# Fitting a nanobody to the strands of a Nocardia protein

A surface built from beta strands poses an awkward chemical problem when it mixes aromatic rings with charged side chains. The rings favor burial, while the charges and any exposed backbone need polar partners to replace the water that a binder displaces. The site considered here, on a subtilisin inhibitor-like protein from Nocardia, has this mixed character, and the binder is a nanobody.

Target sequence: MTATWHRIISSSALLGLATAAAIATAGSAAAEPRDCVLDRSPTGATGFCPGGDGYFTVEADCIGVFVTRGGIGFGPYRQSSQRHAYAGPHPEMDATQTHPRAECNEFITGHFGIATDARLYETFR

Starting nanobody: QLQLQESGPGLVKPSETLSLTCTVSGGSVDDWNYYWGWIRQPPGKGLEWIGHIYVFGNPLYNPSLENRVTISVDTSKNQFSLKLSSVTAADTAVYYCARGPPPSFDDYHRGQGTLVTVSS

Here is the predicted structure of the unmutated complex.
């Protein structure tokens, strides 16, 4: 089992599509997420990787108010999707398992902000 | 210079909780640009990502471990920690704490590692 942290950069000068590519190994391996899209909103982003295999997450760079165990703060912070997501065709799964969202404006976790950037990221077990 | 140092027991009994602390010097755990995390390497195997946390954000855990893992940050001590519950012999590994990832894929800093053995 290899723990490899890959950054999948998704930035688009073209509207509506952010694409991330995961690199698993030198040989082409079916274990990496493929065909990924990142749907951005003012407060976060939602990812989806219908092809390939493996796990992925979405991260958002945020600015706003955060309430932590140490107190209340204002400034930049970072959120990730709360759970792992599965890449590939999984018709038996619902959107919470296949469409992870990083949310900057998330009341339950004490975060009140807007997204300044977002990315999709392969998480390898 | 940033230094990360793992500390904790080297021997843990099965079914108990593995608990490790990473002490950060030459940097600060409240730097929002980074996440602070744990990886491990079982004997003769590759590295396995355990999870990470942003100091002002939510944690993210390896799906295979998420029911047993807690990572937390103590900004007053400049430390972050790992708890892994209900351990078995399969959890024997060298455990590393790490800072990750900035915009560059290769900018991972990790400690020297500490061997934790799960045995009766």
């Amino acid at each position: 089992m290899t723990a490899t942290w890959h950054r999948i950069i998704s930035s688009s000068a073209l509207l509506g599509l952010a694409t991330a590519a995961a690199i698993a190994t030198a040989g082409s391996a079916a274990a990496e997420p493929r065909d990924c899209v990142l749907d951005r909103s003012p407060t976060g982003a939602t990812g989806f990787c219908p092809g390939g295999d493996g796990y992925f997450t979405v991260e958002a760079d945020c600015i706003g108010v955060f309430v932590t165990r140490g107190g209340i703060g204002f400034g930049p912070y970072r959120q990730s999707s709360q759970r792992h997501a599965y890449a590939g065709p999984h018709p038996e799964m619902d959107a919470t398992q296949t469409h992870p969202r990083a949310e900057c404006n998330e009341f339950i976790t004490g975060h009140f902000g807007i997204a300044t950037d977002a990315r999709l990221y392969e998480t390898f077990r | 210079q940033l230094q990360l140092q793992e500390s904790g027991p080297g021997l843990v009994k099965p079914s108990e909780t593995l608990s490790l602390t990473c002490t950060v010097s030459g940097g600060s755990v409240d730097d929002w640009n980074y996440y602070w995390g744990w990886i491990r390497q079982p004997p003769g195997k590759g590295l396995e990502w355990i999870g990470h946390i942003y100091v002002f954000g939510n944690p993210l855990y390896n799906p295979s471990l998420e029911n047993r893992v807690t990572i937390s940050v103590d900004t007053s001590k400049n430390q972050f920690s790992l708890k892994l519950s209900s351990v078995t012999a399969a959890d024997t590994a060298v455990y590393y704490c790490a800072r990750g990832p900035p915009p560059s894929f290769d900018d991972y800093h990790r400690g020297q590692g500490t061997l934790v053995t799960v045995s009766s």

All structures and binding outcomes here are computed predictions, not measurements. Each mutant is compared with the parent sequence, meaning the best design so far. Mutations are always in the binder, and numbering runs sequentially along each chain, without an antibody scheme.

## 1. Trp32Met + Asn58Ser + Leu60Asp

Bearing Trp32Met + Asn58Ser + Leu60Asp, the nanobody is predicted to bind less strongly. In the parent, Trp32 of CDR1 rests against target Pro76 and Tyr77. In CDR2, Asn58 hydrogen-bonds to target Gln79 and Ser80, and Leu60 lies against target Thr57 and Arg83.

The mutant cannot be placed reliably. Smaller side chains and a charge in place of leucine could all cost contact, but their effects cannot be separated.

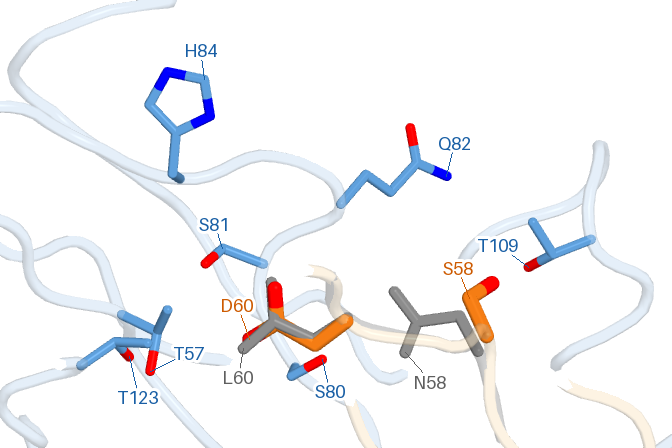
Leu60Asp and Asn58Ser are overlaid on the parent's pose near target Thr57 and Ser80, with old side chains gray, new ones orange and target residues blue. Each close-up shows one of several predicted models, with close polar atoms joined by dashes; the discussion ignores those that don't recur across predictions.

## 2. Phe56Tyr

Relative to the parent sequence, Phe56Tyr leaves the predicted interaction about as strong as before. Phe56, in CDR2, touches target Phe66 and makes a backbone hydrogen bond to target His111. Tyrosine keeps both contacts and reaches target Thr68 as the binder shifts. The hydroxyl seems tolerated without being useful, and phenylalanine stays.

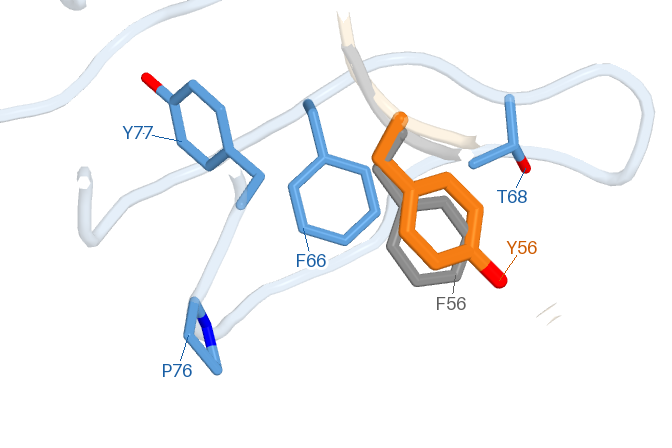
Phe56Tyr is shown with target Phe66, Thr68, Pro76 and Tyr77.

## 3. Tyr54Ile

The Tyr54Ile mutant is weighed against the parent, and its computed binding is roughly equivalent. Tyr54, in CDR2, hydrogen-bonds to target Glu59 and leans on both that residue and Arg78. Isoleucine has no hydroxyl to make the bond, and the mutant's placement is uncertain, so the contacts do not explain the tie. The parent is kept.

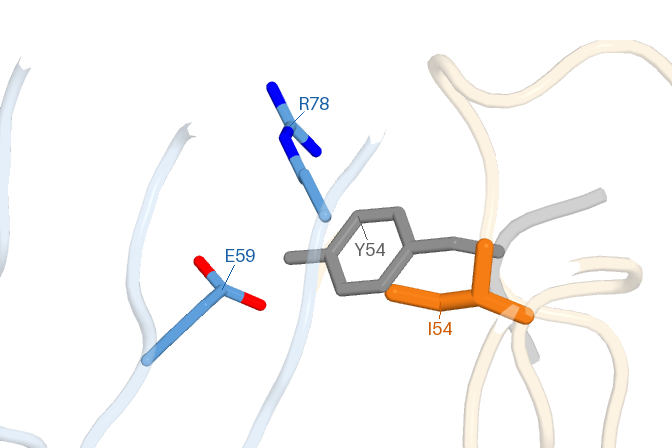
Tyr54Ile appears beside target Glu59 and Arg78.

## 4. Trp32Phe

With Trp32Phe built in, the nanobody is expected to be a looser partner. Phenylalanine keeps this CDR1 position aromatic but offers less surface to target Pro76 and Tyr77. No dependable arrangement emerges for the mutant, though the result suggests that tryptophan's larger ring system matters.

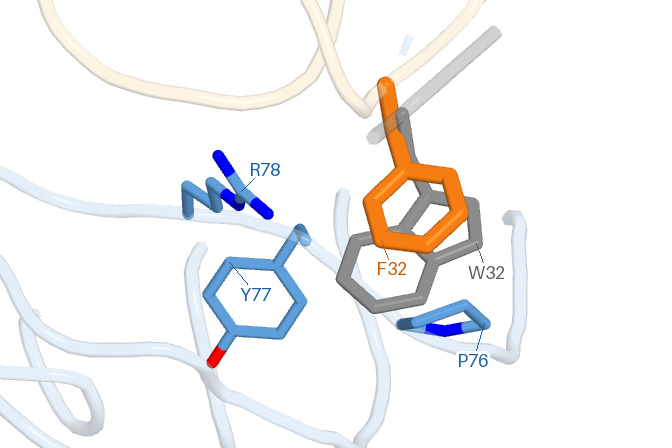
Trp32Phe is drawn with target Pro76, Tyr77 and Arg78.

## 5. Tyr108Trp

Tyr108Trp undermines the modelled interaction. Tyr108, in CDR3, has no persistent contact with the target, and the mutant has no well-defined binding position. The bulkier ring might disturb the loop, but the contacts offer no explanation.

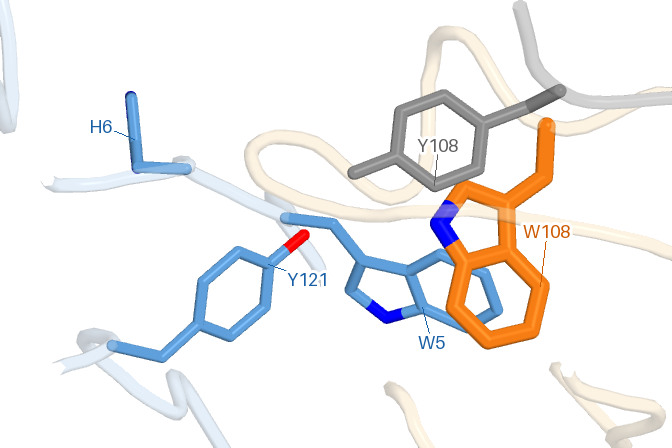
Tyr108Trp is overlaid on the parent's pose near target Trp5, His6 and Tyr121.

## 6. Gly100Ala + Pro102Ser + Phe105Ile

Against the parent sequence, Gly100Ala + Pro102Ser + Phe105Ile likely loses on predicted binding. None of these CDR3 residues steadily touches the target in the parent, and where the mutant sits is unclear. Replacing glycine and proline changes the backbone shapes available, so loop geometry is one possible cause.

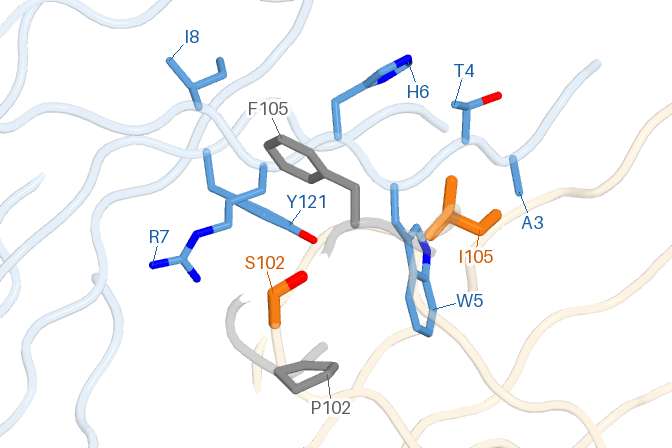
Phe105Ile and Pro102Ser are overlaid on the parent's pose near target Ala3 through Ile8 and Tyr121.

## 7. Phe105Tyr + Asp106Arg + Tyr108Phe

Carrying Phe105Tyr + Asp106Arg + Tyr108Phe, the nanobody is predicted to bind far more strongly. These CDR3 positions previously had no lasting hold on the target. Now the binder shifts, and Tyr105 settles against target Tyr121, Thr123 and Phe124. Binder Phe108 also meets target Phe124, while Arg106 only grazes target Glu122 and Phe124. In CDR2, His52 gains a hydrogen bond to target Ser80.

Burying aromatic surface along the target's last strand plausibly helps, although no single mutation can take the credit. This mutant becomes the parent sequence.

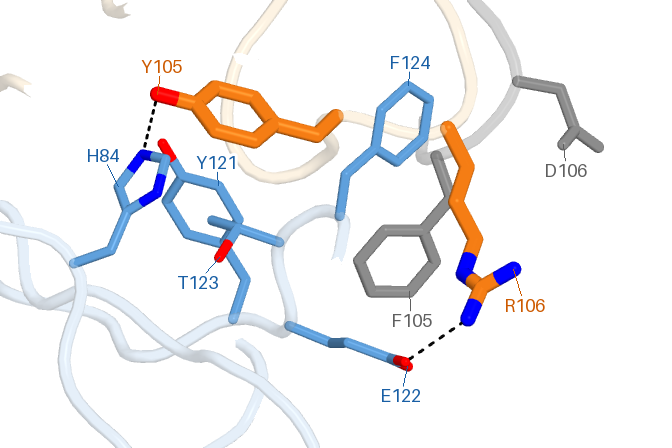
Phe105Tyr and Asp106Arg are shown near target His84 and Tyr121 through Phe124, with the old binder overlaid on the new pose.

## 8. Phe56Pro

Relative to the new parent, Phe56Pro makes the computed interaction far weaker. In this parent, binder Phe56 fits against target Phe66, Gly70 and Gly71 and retains its backbone bond to target His111. Proline removes the aromatic ring, constrains the backbone and lacks an amide hydrogen. Any of these could matter, since the mutant yields no trustworthy complex to distinguish them.

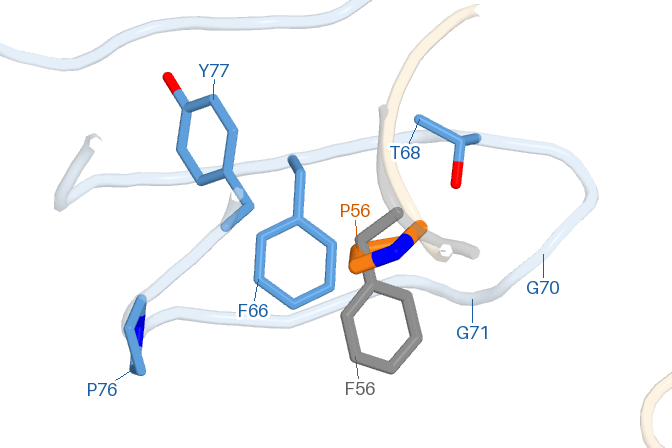
Phe56Pro is overlaid on the parent's pose near target Phe66, Gly70 and Gly71.

## 9. Trp32Phe + Pro101Lys + Pro103Ala

When Trp32Phe + Pro101Lys + Pro103Ala is compared with the parent, its predicted binding is far worse. Binder Trp32 spans target Pro76, Tyr77 and Arg78, whereas phenylalanine reaches only Pro76. In CDR3, position 103 trades target Arg119 and Tyr121 for Ile8, and position 101 makes no stable contact either way.

The binder moves, picking up target Ala3 and Trp5. Its Asn58 gains a hydrogen bond to target Ser80, but its His52 and Leu60 lose that residue, and its Pro102 leaves target Arg78. The reduced coverage at position 32 fits the result for Trp32Phe alone, though the proline replacements may contribute.

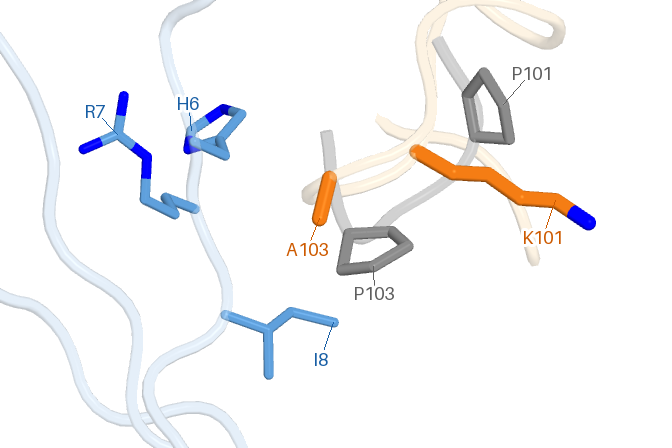
Pro103Ala and Pro101Lys are shown near target His6, Arg7 and Ile8, with the old binder overlaid on the new pose.

## 10. Phe56Gln

If Phe56Gln is introduced, the target is expected to find the nanobody a far looser partner. Glutamine keeps the contact with target Phe66 and the backbone bond to His111, but loses Gly70 and Gly71. As the binder shifts, its His52 and Leu60 let go of target Ser80, and its Pro102 of target Arg78. New hydrogen bonds from binder Asn58 to target Ser80 and Ser81 apparently do not compensate.

Taken with the tyrosine and proline results, this suggests that position 56 needs a flat aromatic ring.

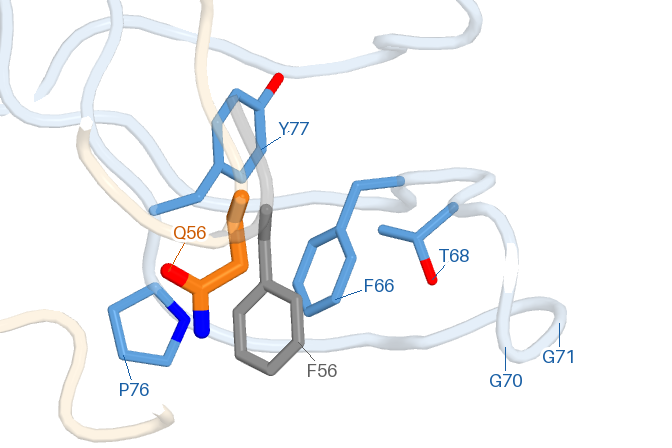
Phe56Gln is drawn with target Phe66, Thr68, Gly70 and Gly71.

## 11. Trp32Phe + Phe56Tyr + Tyr105Phe

With Trp32Phe + Phe56Tyr + Tyr105Phe, the modelled interaction is severely undermined. Each swap looks conservative, but together they alter an aromatic contact in every CDR, and the mutant finds no convincing position. Trp32Phe is a suspect from its earlier showing. The hydroxyl added near target Phe66, or the one removed near the target's last strand, could also play a part.

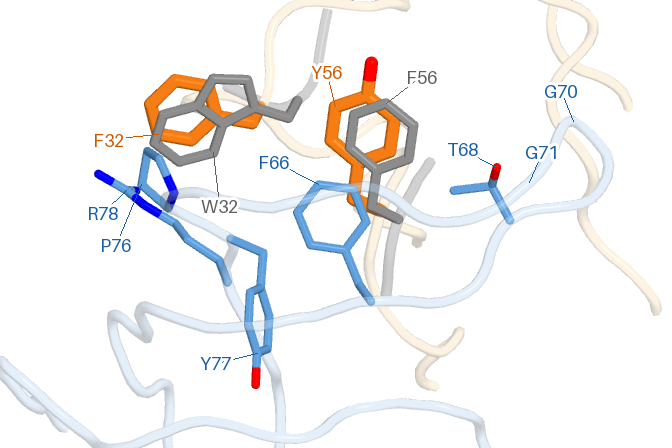
Phe56Tyr and Trp32Phe appear with target Phe66, Gly70, Pro76, Tyr77 and Arg78.

## 12. Pro103Gly

Against the parent sequence, Pro103Gly wins on predicted binding by a wide margin. In CDR3, Pro103 lies against target Arg119 and Tyr121, whereas glycine makes a backbone hydrogen bond to target Glu59. Glycine frees the backbone and supplies the amide hydrogen that proline lacks, which would suit a nearby carboxylate. Alanine showed no such bond, but it came with other mutations.

Elsewhere in the binder, Trp32 takes over from Asn33 in making a backbone bond to target Arg78. Binder Asn58 nestles against target Ser80, and framework Asn62 reaches target Phe124. This mutant becomes the parent sequence.

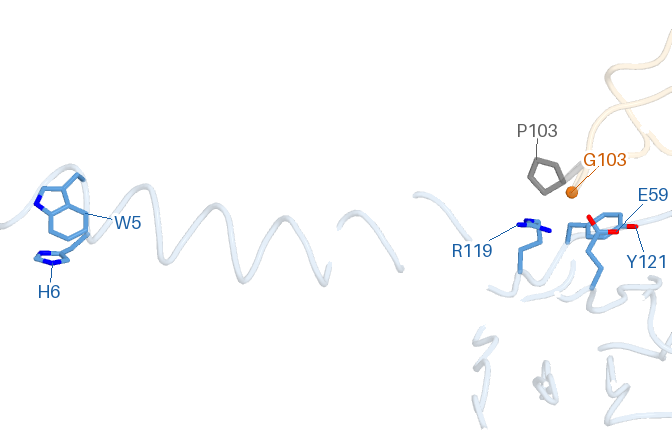
Pro103Gly is shown with target Glu59, Arg119 and Tyr121.

## 13. Trp32Pro + Ser104Tyr + Tyr105Thr

Bearing Trp32Pro + Ser104Tyr + Tyr105Thr, the nanobody is computed to bind far less strongly. It loses the tryptophan covering target Pro76 through Arg78 and the tyrosine now lying against target His84, Thr123 and Phe124. It also adds bulk in CDR3 where Ser104 merely brushes target Tyr121. The new contacts are unresolved, but losing both rings is a plausible cause.

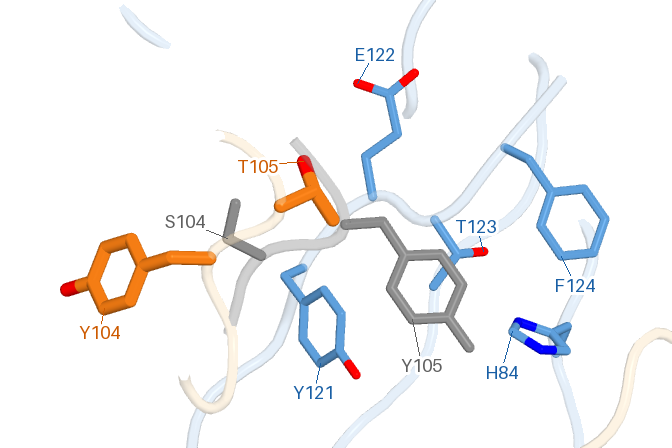
Tyr105Thr and Ser104Tyr are overlaid on the parent's pose near target His84, Tyr121, Thr123 and Phe124.

## 14. Trp32Tyr + Phe56Tyr + Tyr105Phe

Relative to the parent, Trp32Tyr + Phe56Tyr + Tyr105Phe makes the predicted interaction weaker. Binder Tyr32 keeps target Pro76 and the backbone bond to Arg78, but no longer lies against Tyr77 or Arg78. Binder Tyr56 exchanges target Gly70 and Gly71 for Thr68, and binder Phe105 exchanges target His84 for Tyr121.

Binder Asn33 gains a hydrogen bond to target Arg78, apparently without making up the difference. A smaller ring at position 32 again covers less, though its share of the loss is unknown.

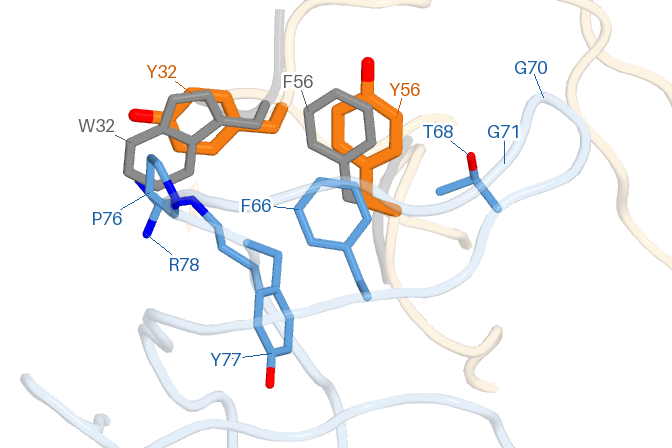
Phe56Tyr and Trp32Tyr are drawn with target Phe66, Thr68, Pro76, Tyr77 and Arg78.

## 15. Asn33Arg + His52Trp + Ser104Asp

Set beside the parent, Asn33Arg + His52Trp + Ser104Asp is judged far worse in modelled binding. Binder Asn33 and Ser104 only skim target Arg78 and Tyr121, respectively, while binder His52 hydrogen-bonds to target Ser80. Tryptophan may be too large to preserve that bond, and the new arginine may repel target Arg78. Without a reliable structure for the mutant, both ideas remain conjecture, and the parent stays.

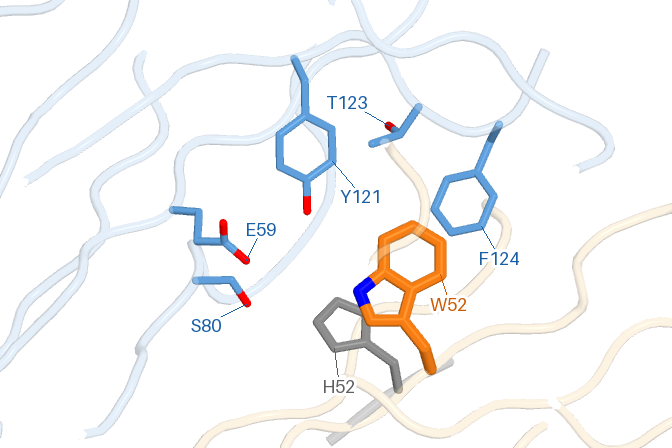
His52Trp appears with target Glu59, Ser80, Tyr121, Thr123 and Phe124.

## What this target wants from a binder

The best design is mutant 12, which carries Pro103Gly + Phe105Tyr + Asp106Arg + Tyr108Phe. Its predicted binding is far better than that of the starting nanobody, and its interface is modelled with confidence.

Final sequence: QLQLQESGPGLVKPSETLSLTCTVSGGSVDDWNYYWGWIRQPPGKGLEWIGHIYVFGNPLYNPSLENRVTISVDTSKNQFSLKLSSVTAADTAVYYCARGPPGSYRDFHRGQGTLVTVSS

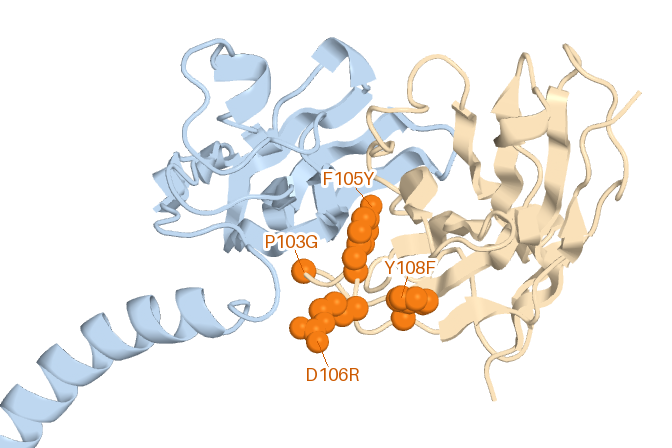
The whole final complex shows the target in pale blue and the binder in pale orange, with side chains that differ from the start as orange spheres.

The predictions favor an aromatic anchor in each CDR. Tryptophan at binder position 32 covers target Pro76 through Arg78. Phenylalanine at 56 meets target Phe66, Gly70 and Gly71, with tyrosine about equal in the starting design. Tyrosine at 105 meets target His84, Thr123 and Phe124, although its benefit is not isolated from those of binder Arg106 and Phe108.

Between these anchors, the favored design offers hydrogen bonds: His52 and Asn58 to target Ser80, and Tyr54 and the flexible Gly103 backbone to target Glu59. Of these, Tyr54 seems replaceable, at least in the starting design. Nonpolar contacts complete the surface, with binder Leu60 against target Thr57 and the loop around Arg83, binder Pro102 against target Arg78, and framework Trp49 and Pro63 against target Phe124.

The predictions argue against a smaller side chain at binder position 32, proline or glutamine at 56, proline at 103 and tryptophan at 108. Charge at 60 and extra bulk at 52 also look unfavorable, though that evidence comes only from combined mutations.